# Redesigning a nanobody interface with a PAAR domain-containing protein

The target is a PAAR domain-containing protein from Yersiniaceae, possibly a single domain of it. The nanobody sits against a group of loops that mix aromatic, polar and acidic side chains.

Target sequence: MAMGYFLRVGDKTTCGGEILSGDPTFTWNGVPTARDGDAVSCGKHSGRYQICGGIQDIWDEGKMLAGTLDSISSCPCRATFINSIFDSSGKIKRCIRLESSGNQ

Starting nanobody (VHH): QVQLVESGGGLVRTGGSLRLSCAASGSGYRLYVTKWYRQAPGLQREWIATINSDGTTLYASSVEGRFTGSRENEETVYLYLNNLEPEDTAVYYCEVFILENLRFYWGQGTQVTVSS

In silico complex, binder last:
């Protein structure tokens, strides 16, 4: 069991970038939620990159919601995300599958 | 299984008003984010409103100023349809994110018919 958080527009990456786009019809305190495939900048490389990966089985208009445990940036840094949502509404308890020795 | 139930649809004349509601069947389910859609005959389903858990709202330009969403409590959301026009005739659906289950659920829809 690990604790993750939903992500939204403006959330930073560990490389100094930020999420640039999201779904305006699903907001956390007025800020659009971020999903798999949404745009993200990189703090070390120019250009626009994408959120890769989302929370299994949580779909918004055909895209998985992005999460701190579930998403990385496509930028060369392969950065992870830093959530701005810290209250209980943004928390996700996740059963993380371990990739060690033969589990599944 | 959570079931969402829309209600409040009906037949009204042009210029009339209706109040739609969306509520989860069963206990303990909170309507975290409620989205309203409508689908007129022969057309694609259209997003029209979002009511967030804190009561803030967002509207499509086609209904802004005429439709108002409000959150009655954690279990019920309303959509007030004012100054209705024949073009508003559609089946209206709520789609709700239930935080306890971490997913969206759809209602079965309620018919709104606006006569001239």
């Amino acid at each position: 069991m690990a604790m993750g958080y939903f992500l939204r527009v403006g959330d930073k990456t560990t490389c100094g970038g930020e999420i640039l786009s999201g779904d305006p019809t699903f907001t956390w305190n007025g800020v659009p939620t971020a999903r798999d495939g949404d745009a993200v900048s990189c703090g070390k490389h120019s250009g626009r990159y994408q959120i890769c990966g989302g929370i299994q089985d949580i779909w918004d208009e055909g895209k998985m919601l992005a999460g701190t445990l579930d998403s990385i940036s496509s930028c060369p840094c392969r950065a992870t995300f830093i959530n701005s949502i810290f209250d209980s509404s943004g928390k996700i308890k996740r059963c993380i599958r371990l990739e060690s020795s033969g589990n599944q | 299984q959570v079931q969402l139930v829309e209600s409040g649809g009906g037949l009204v004349r042009t210029g009339g008003s209706l109040r739609l509601s969306c509520a989860a069947s069963g206990s303990g389910y909170r309507l975290y984010v409620t989205k309203w859609y409508r689908q007129a005959p022969g057309l694609q389903r259209e997003w029209i409103a979002t009511i967030n858990s804190d009561g803030t709202t967002l509207y499509a330009s086609s209904v802004e100023g005429r439709f108002t969403g409000s959150r009655e409590n954690e279990e019920t959301v309303y959509l007030y349809l004012n100054n209705l026009e024949p073009e508003d005739t559609a089946v209206y659906y709520c789609e709700v994110f239930i935080l306890e289950n971490l997913r969206f659920y759809w209602g079965q829809g309620t018919q709104v018919t606006v006569s001239s």

All structures and outcomes here come from computation, with no affinity measured. Residues are numbered sequentially along each chain, not by an antibody scheme.

In the starting model, binder V33, F97 and F104 gather around target F26. Binder K35 forms salt bridges with target D23 and D60, and CDR2 lies along target P24 to T27. Each round makes one or more replacements in the baseline, the best design so far.

## CDR1 and CDR3 around target F26 and I58

Round 1 makes Y32F in CDR1, where the tyrosine rests against target W28 and S89. The replacement is predicted to be neutral, and the baseline stays. F32 touches target F26 and W28, while binder F97 and L102 lose contact with target I58. The hydroxyl appears dispensable when the ring remains.

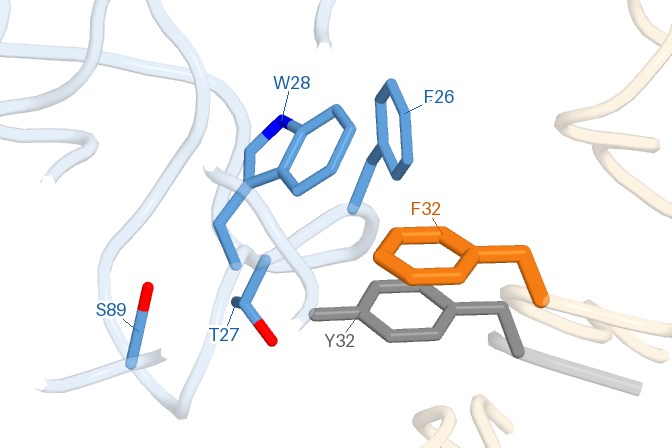
Y32F, with the old side chain in gray, the new one in orange, and target F26, T27, W28 and S89 in blue. Dashes in these pictures mark polar contacts in a single prediction; the discussion ignores those that don't recur across predictions.

Round 2 tries F97G, removing a CDR3 ring that lies against target F26 and I58. This is predicted to be strongly deleterious, and the model cannot place the nanobody reliably. Glycine probably leaves a gap in the hydrophobic contact and may also loosen the loop.

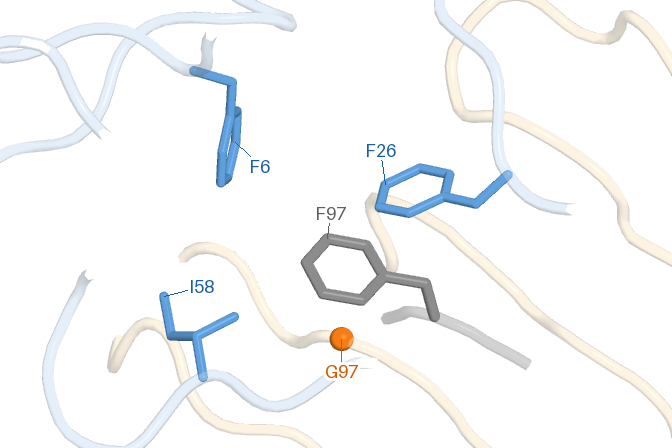
F97G beside target F6, F26 and I58.

Round 3 combines Y32S, T50H and L102E. Binder Y32 touches target W28 and S89, T50 hydrogen-bonds to the backbone of target T25, and L102 meets target I58. The set is predicted to be strongly deleterious, with no dependable pose. Losing a ring, crowding target T25 or putting a charge near a nonpolar surface could each contribute.

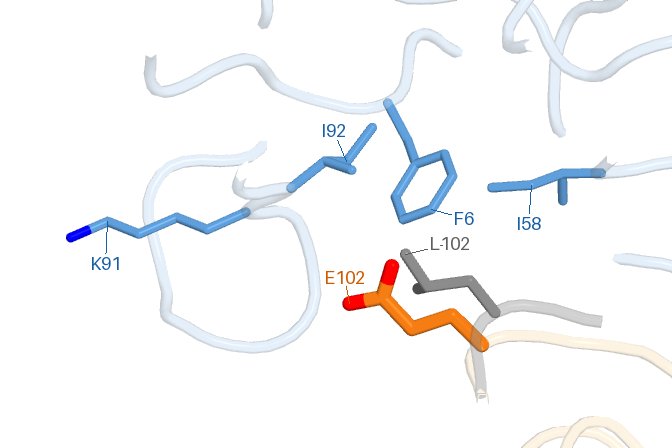
L102E overlaid on the baseline pose, near target F6, I58, K91 and I92.

Round 4 pairs V33N with L102R, changing residues that contact target F26 and I58, respectively. The pair is predicted to be beneficial and becomes the baseline. The pose shifts: N33 stays against target F26, while R102 reaches target S89 and G90. Binder F97 trades target I58 for W28, binder L99 gains target D87, and binder N52 loses its hydrogen bond to the target T27 backbone. Arginine's length and polar tip may suit the serine-containing loop, although neither replacement is tested alone.

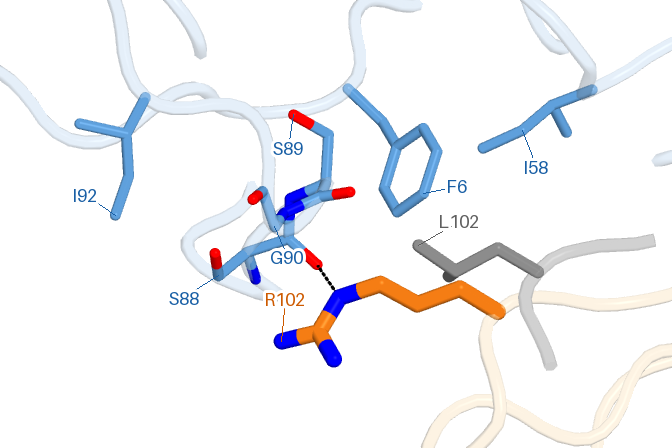
L102R among target F6, I58, S88, S89, G90 and I92.

## The CDR2 rim and the contacts near target W28 and D87

Round 5 introduces D54G, L99I and R102P. Binder D54 grazes target N29, L99 lies against target D87, and R102 contacts target S89 and G90. Together they are predicted to be strongly deleterious, and no reliable complex emerges. Glycine and proline both alter backbone preferences, so distorted loops are one possible cause.

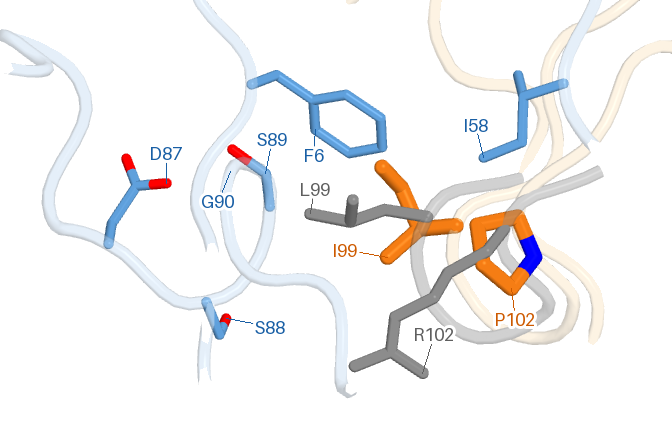
R102P and L99I with target F6, I58 and D87 to G90.

Round 6 makes Y32L and L58D, where the tyrosine leans on target W28 and the CDR2 leucine only brushes target P24. The result is predicted to be strongly deleterious, leaving the pose uncertain. Leucine may substitute poorly for a flat ring, or the new aspartate may be unwelcome near an acidic site.

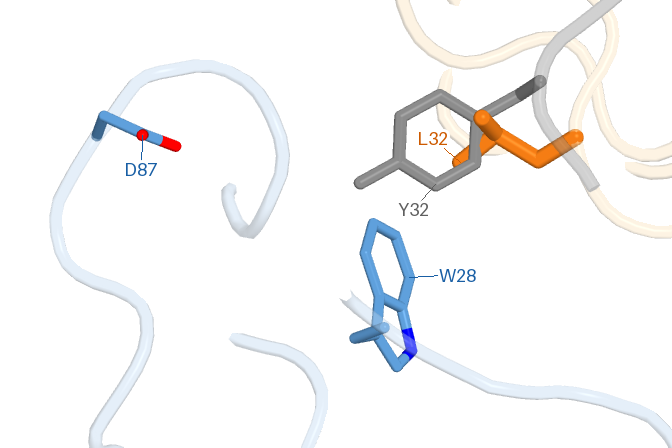
Y32L next to target W28 and D87.

Round 7 changes the same neighbors of target W28 and P24, using Y32A and L58F. This pair is also predicted to be strongly deleterious, with no settled placement. Both rounds remove the ring at binder position 32, which suggests that it matters, but both also disturb position 58.

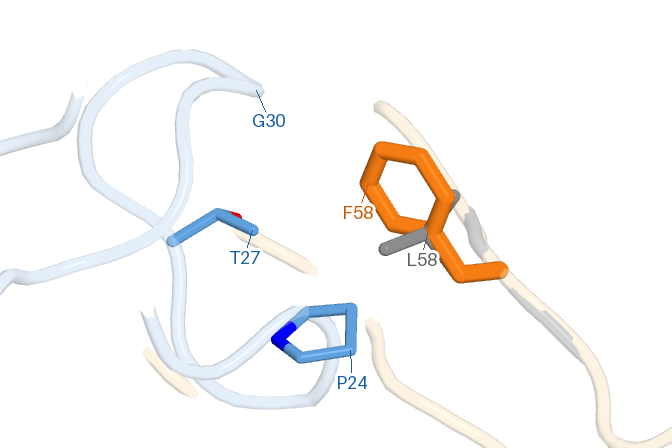
L58F superimposed on the baseline pose, with target P24, T27 and G30.

Round 8 tests D54R alone, at the CDR2 residue that skims target N29. The charge reversal is predicted to be strongly deleterious and yields no trustworthy pose. So faint an original contact does not explain so large an effect.

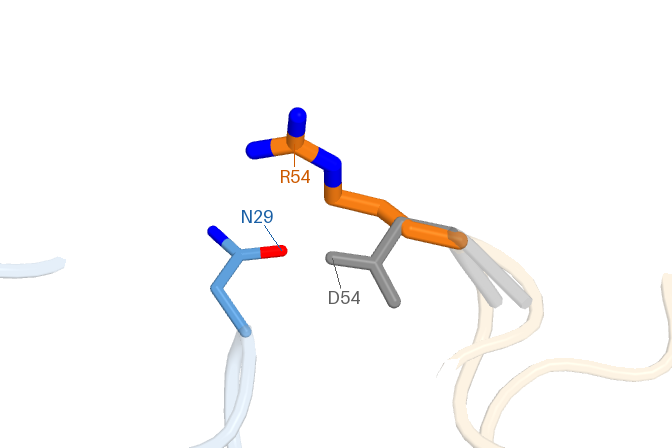
D54R placed on the baseline pose beside target N29.

Round 9 makes L99F, enlarging the CDR3 side chain that touches target D87. It is predicted to be deleterious. F99 still meets target D87, so the contacts offer no clear reason, though a rigid ring may fit this edge less well than leucine.

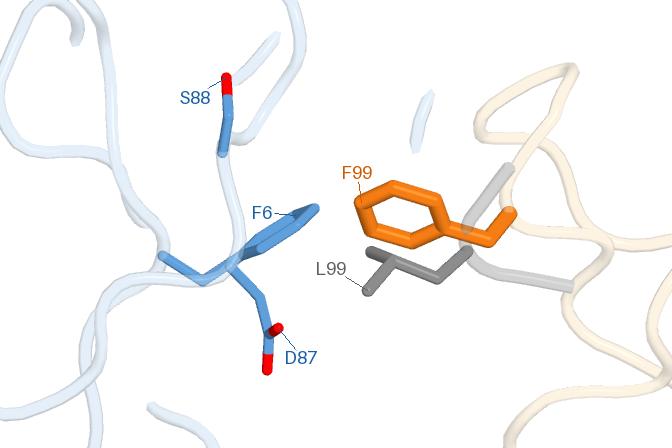
L99F near target F6, D87 and S88.

Round 10 joins L58N with F104Y. Binder L58 lightly touches target P24, whereas F104 nestles among target F26, I58, W59 and D60. The combination is predicted to be strongly deleterious, and its pose is unresolved. Burying a hydroxyl in that largely nonpolar patch could be costly, but L58N may share the responsibility.

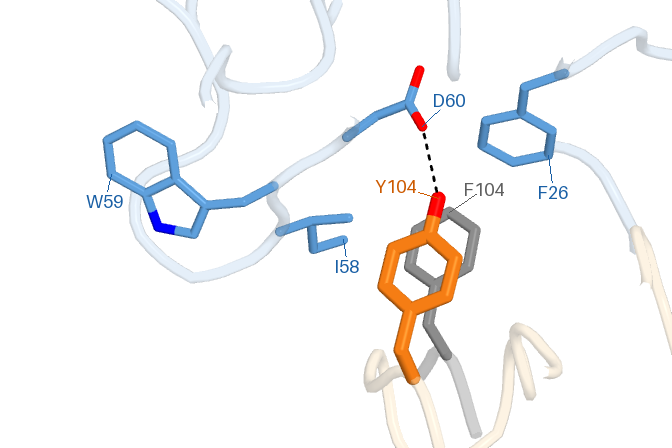
F104Y with target F26, I58, W59 and D60.

Round 11 applies L99N and R102I to the CDR3 residues lying along target D87, S89 and G90. These replacements are predicted to be deleterious. N99 makes only glancing contact with target F6, S88, S89 and K91, and I102 rests on target I58 and I92. Binder Y32 moves from target W28 to S89. The new hydrophobic contacts apparently fail to make up for those given up.

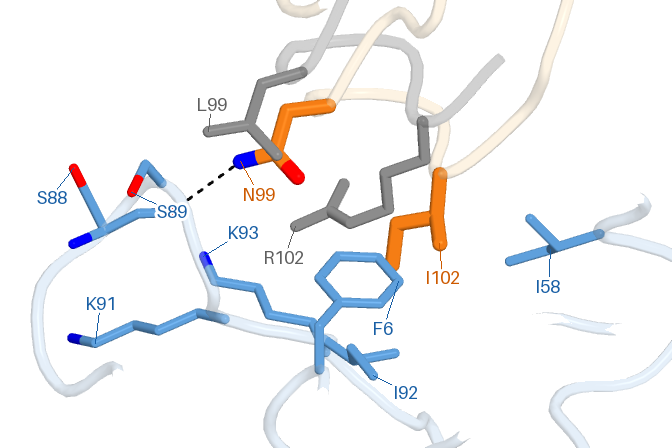
R102I and L99N amid target F6, I58, S88, S89, K91 and I92.

## CDR2 along target T25 to G30

Round 12 makes T50S, where threonine touches target T25 and hydrogen-bonds to its backbone. The replacement is predicted to be beneficial and is carried forward. S50 keeps both interactions, so no new contact accounts for the gain. Dropping the methyl group may let CDR2 settle more comfortably.

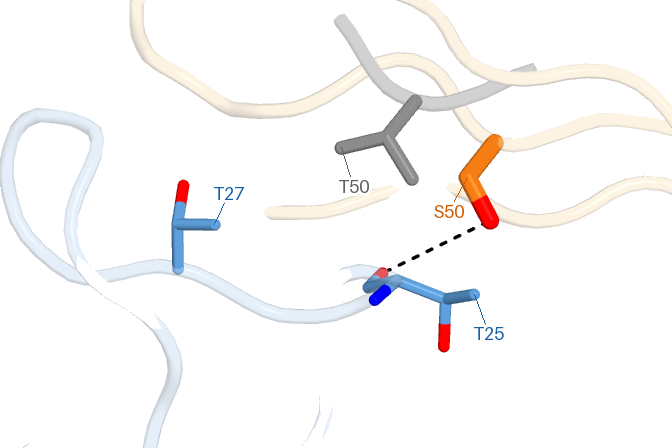
T50S alongside target T25 and T27.

Round 13 repeats D54R on this baseline, in which D54 hydrogen-bonds to the backbone of target G30. It is again predicted to be strongly deleterious. R54 finds no stable partner and the pose shifts. Binder N52 loses its packing against target T27 and binder R102 leaves target G90, although F97 picks up target F6. Arginine's bulk or charge may unsettle CDR2.

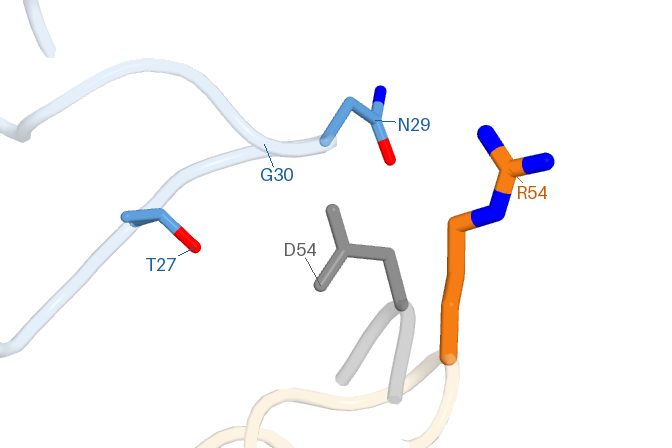
D54R with target T27, N29 and G30.

Round 14 tries D54I, putting a hydrophobic residue in place of the same partner of target G30. This too is predicted to be strongly deleterious. I54 has no persistent target contact, and binder N52 again loses its packing against target T27. Since aspartate is preferred even without the hydrogen bond in round 8, its main role may be to shape the CDR2 turn.

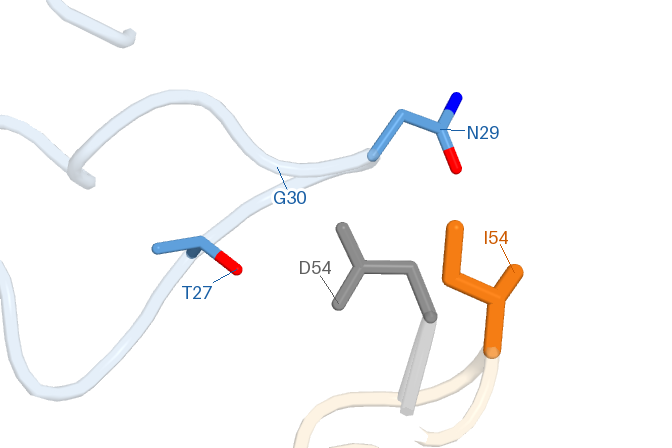
D54I with target T27, N29 and G30.

Round 15 combines S50Y and F104Y. The serine bonds to the backbone of target T25, and the phenylalanine contacts target F26 and I58 to D60. The pair is predicted to be strongly deleterious, without a credible pose. Tyrosine is probably too large for position 50, though F104Y, also present in round 10, could be enough by itself.

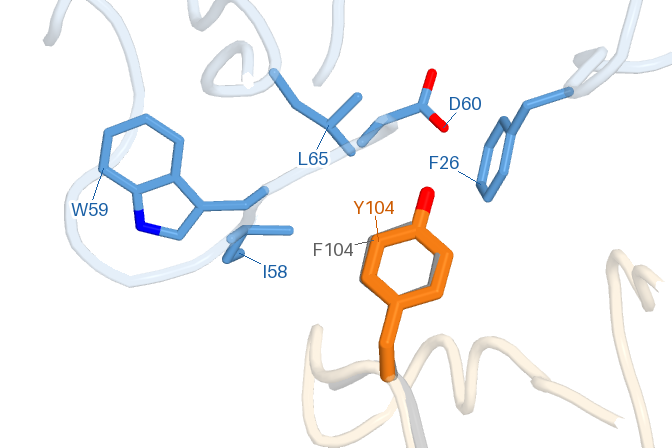
F104Y overlaid on the baseline pose, among target F26, I58, W59, D60 and L65.

Round 16 makes N33V, N52Q and T56R. Binder N33 touches target F26 and bonds to the target T27 backbone, N52 touches and bonds to target T27, and T56 has no regular partner. The set is predicted to be beneficial, and all three enter the baseline.

The restored V33 still meets target F26, and R56 just grazes target N29 and G30. Q52 keeps the asparagine's contacts and adds hydrogen bonds to the backbone of target T25 and T27. Glutamine's longer reach is a plausible contributor, but it is not isolated. Binder D54 loses its bond to target G30, which suggests that this bond is not essential.

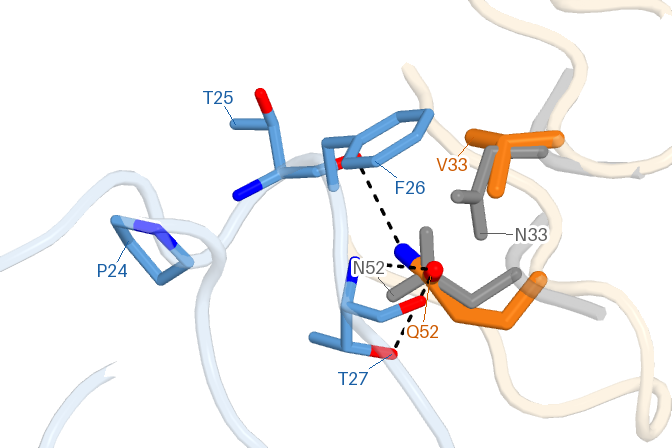
N52Q and N33V along target P24, T25, F26 and T27.

## CDR3 between target W28 and the S88 loop

Round 17 introduces Y32G, S50N and L99F. Binder Y32 rests on target W28, S50 bonds to the target T25 backbone, and L99 now touches both target W28 and D87. The combination is predicted to be strongly deleterious, and the model finds no convincing arrangement. L99F is unfavorable alone in round 9, and the missing ring or the larger residue at position 50 may add to the cost.

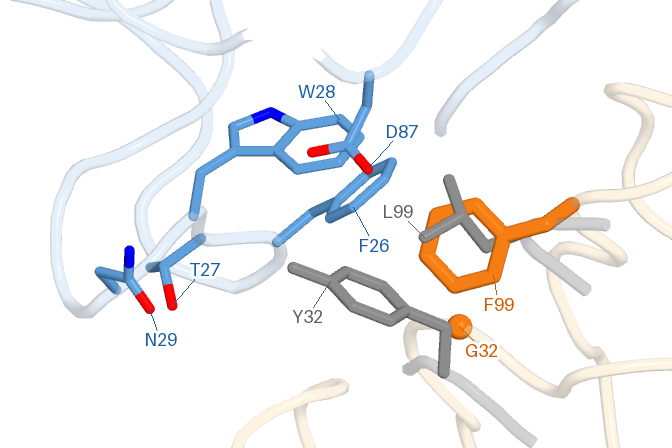
L99F and Y32G near target F26, T27, W28, N29 and D87.

Round 18 makes Y32V, L99G and F104L, at residues that together cover target F26, W28, I58 to D60, and D87. It is predicted to be strongly deleterious, with no well-defined pose. All three side chains shrink, which likely removes too much hydrophobic contact, but their effects cannot be separated.

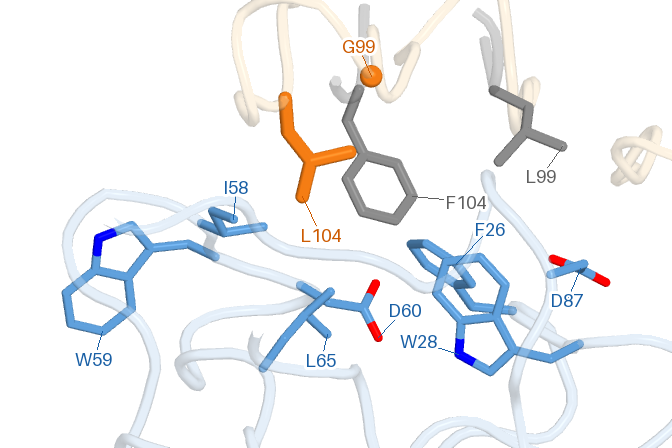
F104L and L99G with target F26, W28, I58, W59, D60 and D87.

Round 19 pairs L99Y with R102F. The leucine contacts target W28 and D87, while the arginine lies against target F6, S89 and G90 and hydrogen-bonds to the target S88 backbone. The pair is predicted to be strongly deleterious. Y99 merely brushes target S88 and S89, and F102 settles on target F6, I58 and I92. Binder Y32 gains target F26, but binder F104 loses target I58. As in round 11, a hydrophobic residue at position 102 turns toward target I58 and I92, possibly drawing CDR3 off the polar loop. Position 99 also changes in both rounds.

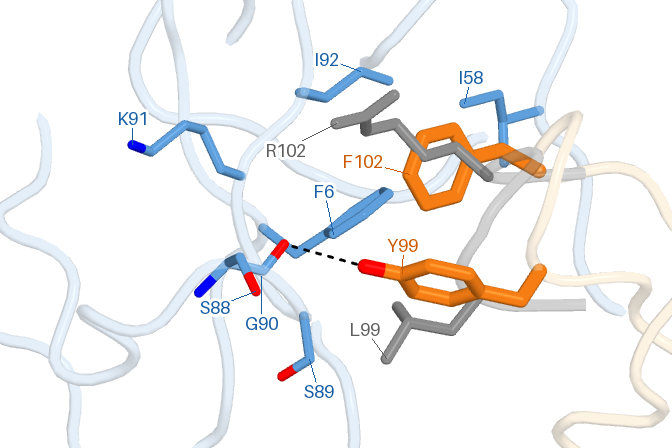
R102F and L99Y among target F6, I58, S88, S89, G90 and I92.

## The interface as a whole

The best design is the baseline from round 16, which differs from the start by T50S, N52Q, T56R and L102R. It is predicted to be far better than the starting nanobody, and its interface is modelled with confidence.

Final nanobody: QVQLVESGGGLVRTGGSLRLSCAASGSGYRLYVTKWYRQAPGLQREWIASIQSDGRTLYASSVEGRFTGSRENEETVYLYLNNLEPEDTAVYYCEVFILENRRFYWGQGTQVTVSS

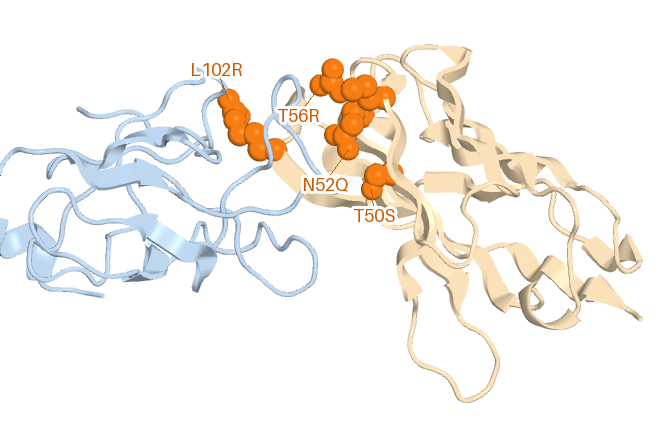
The final complex, with the target in pale blue, the binder in pale orange, and side chains that differ from the start as orange spheres.

The predictions favor an aromatic center, with binder F97 against target F6, F26 and W28, and binder F104 against target F26 and I58 to D60. Binder V33 adds to the cover of target F26. Near target W28, they favor a ring at binder position 32, where tyrosine and phenylalanine perform alike, and leucine at position 99.

Around that center, they favor polar side chains that reach the target's backbone: a small serine at position 50 for target T25, glutamine at 52 for target T25 and T27, and arginine at 102 for target S88. The support for Q52 and R102, like that for the peripheral R56, comes only from combined replacements. Binder K35 pairs with target D23 and D60, and binder Y37 hydrogen-bonds to target E61, though neither is varied.

The clearest things to avoid are glycine at binder position 97, arginine or isoleucine in place of D54, and phenylalanine at 99. With less certainty, the predictions also disfavor losing the ring at 32, adding bulk at 50, replacing L58 or F104, and making position 102 hydrophobic.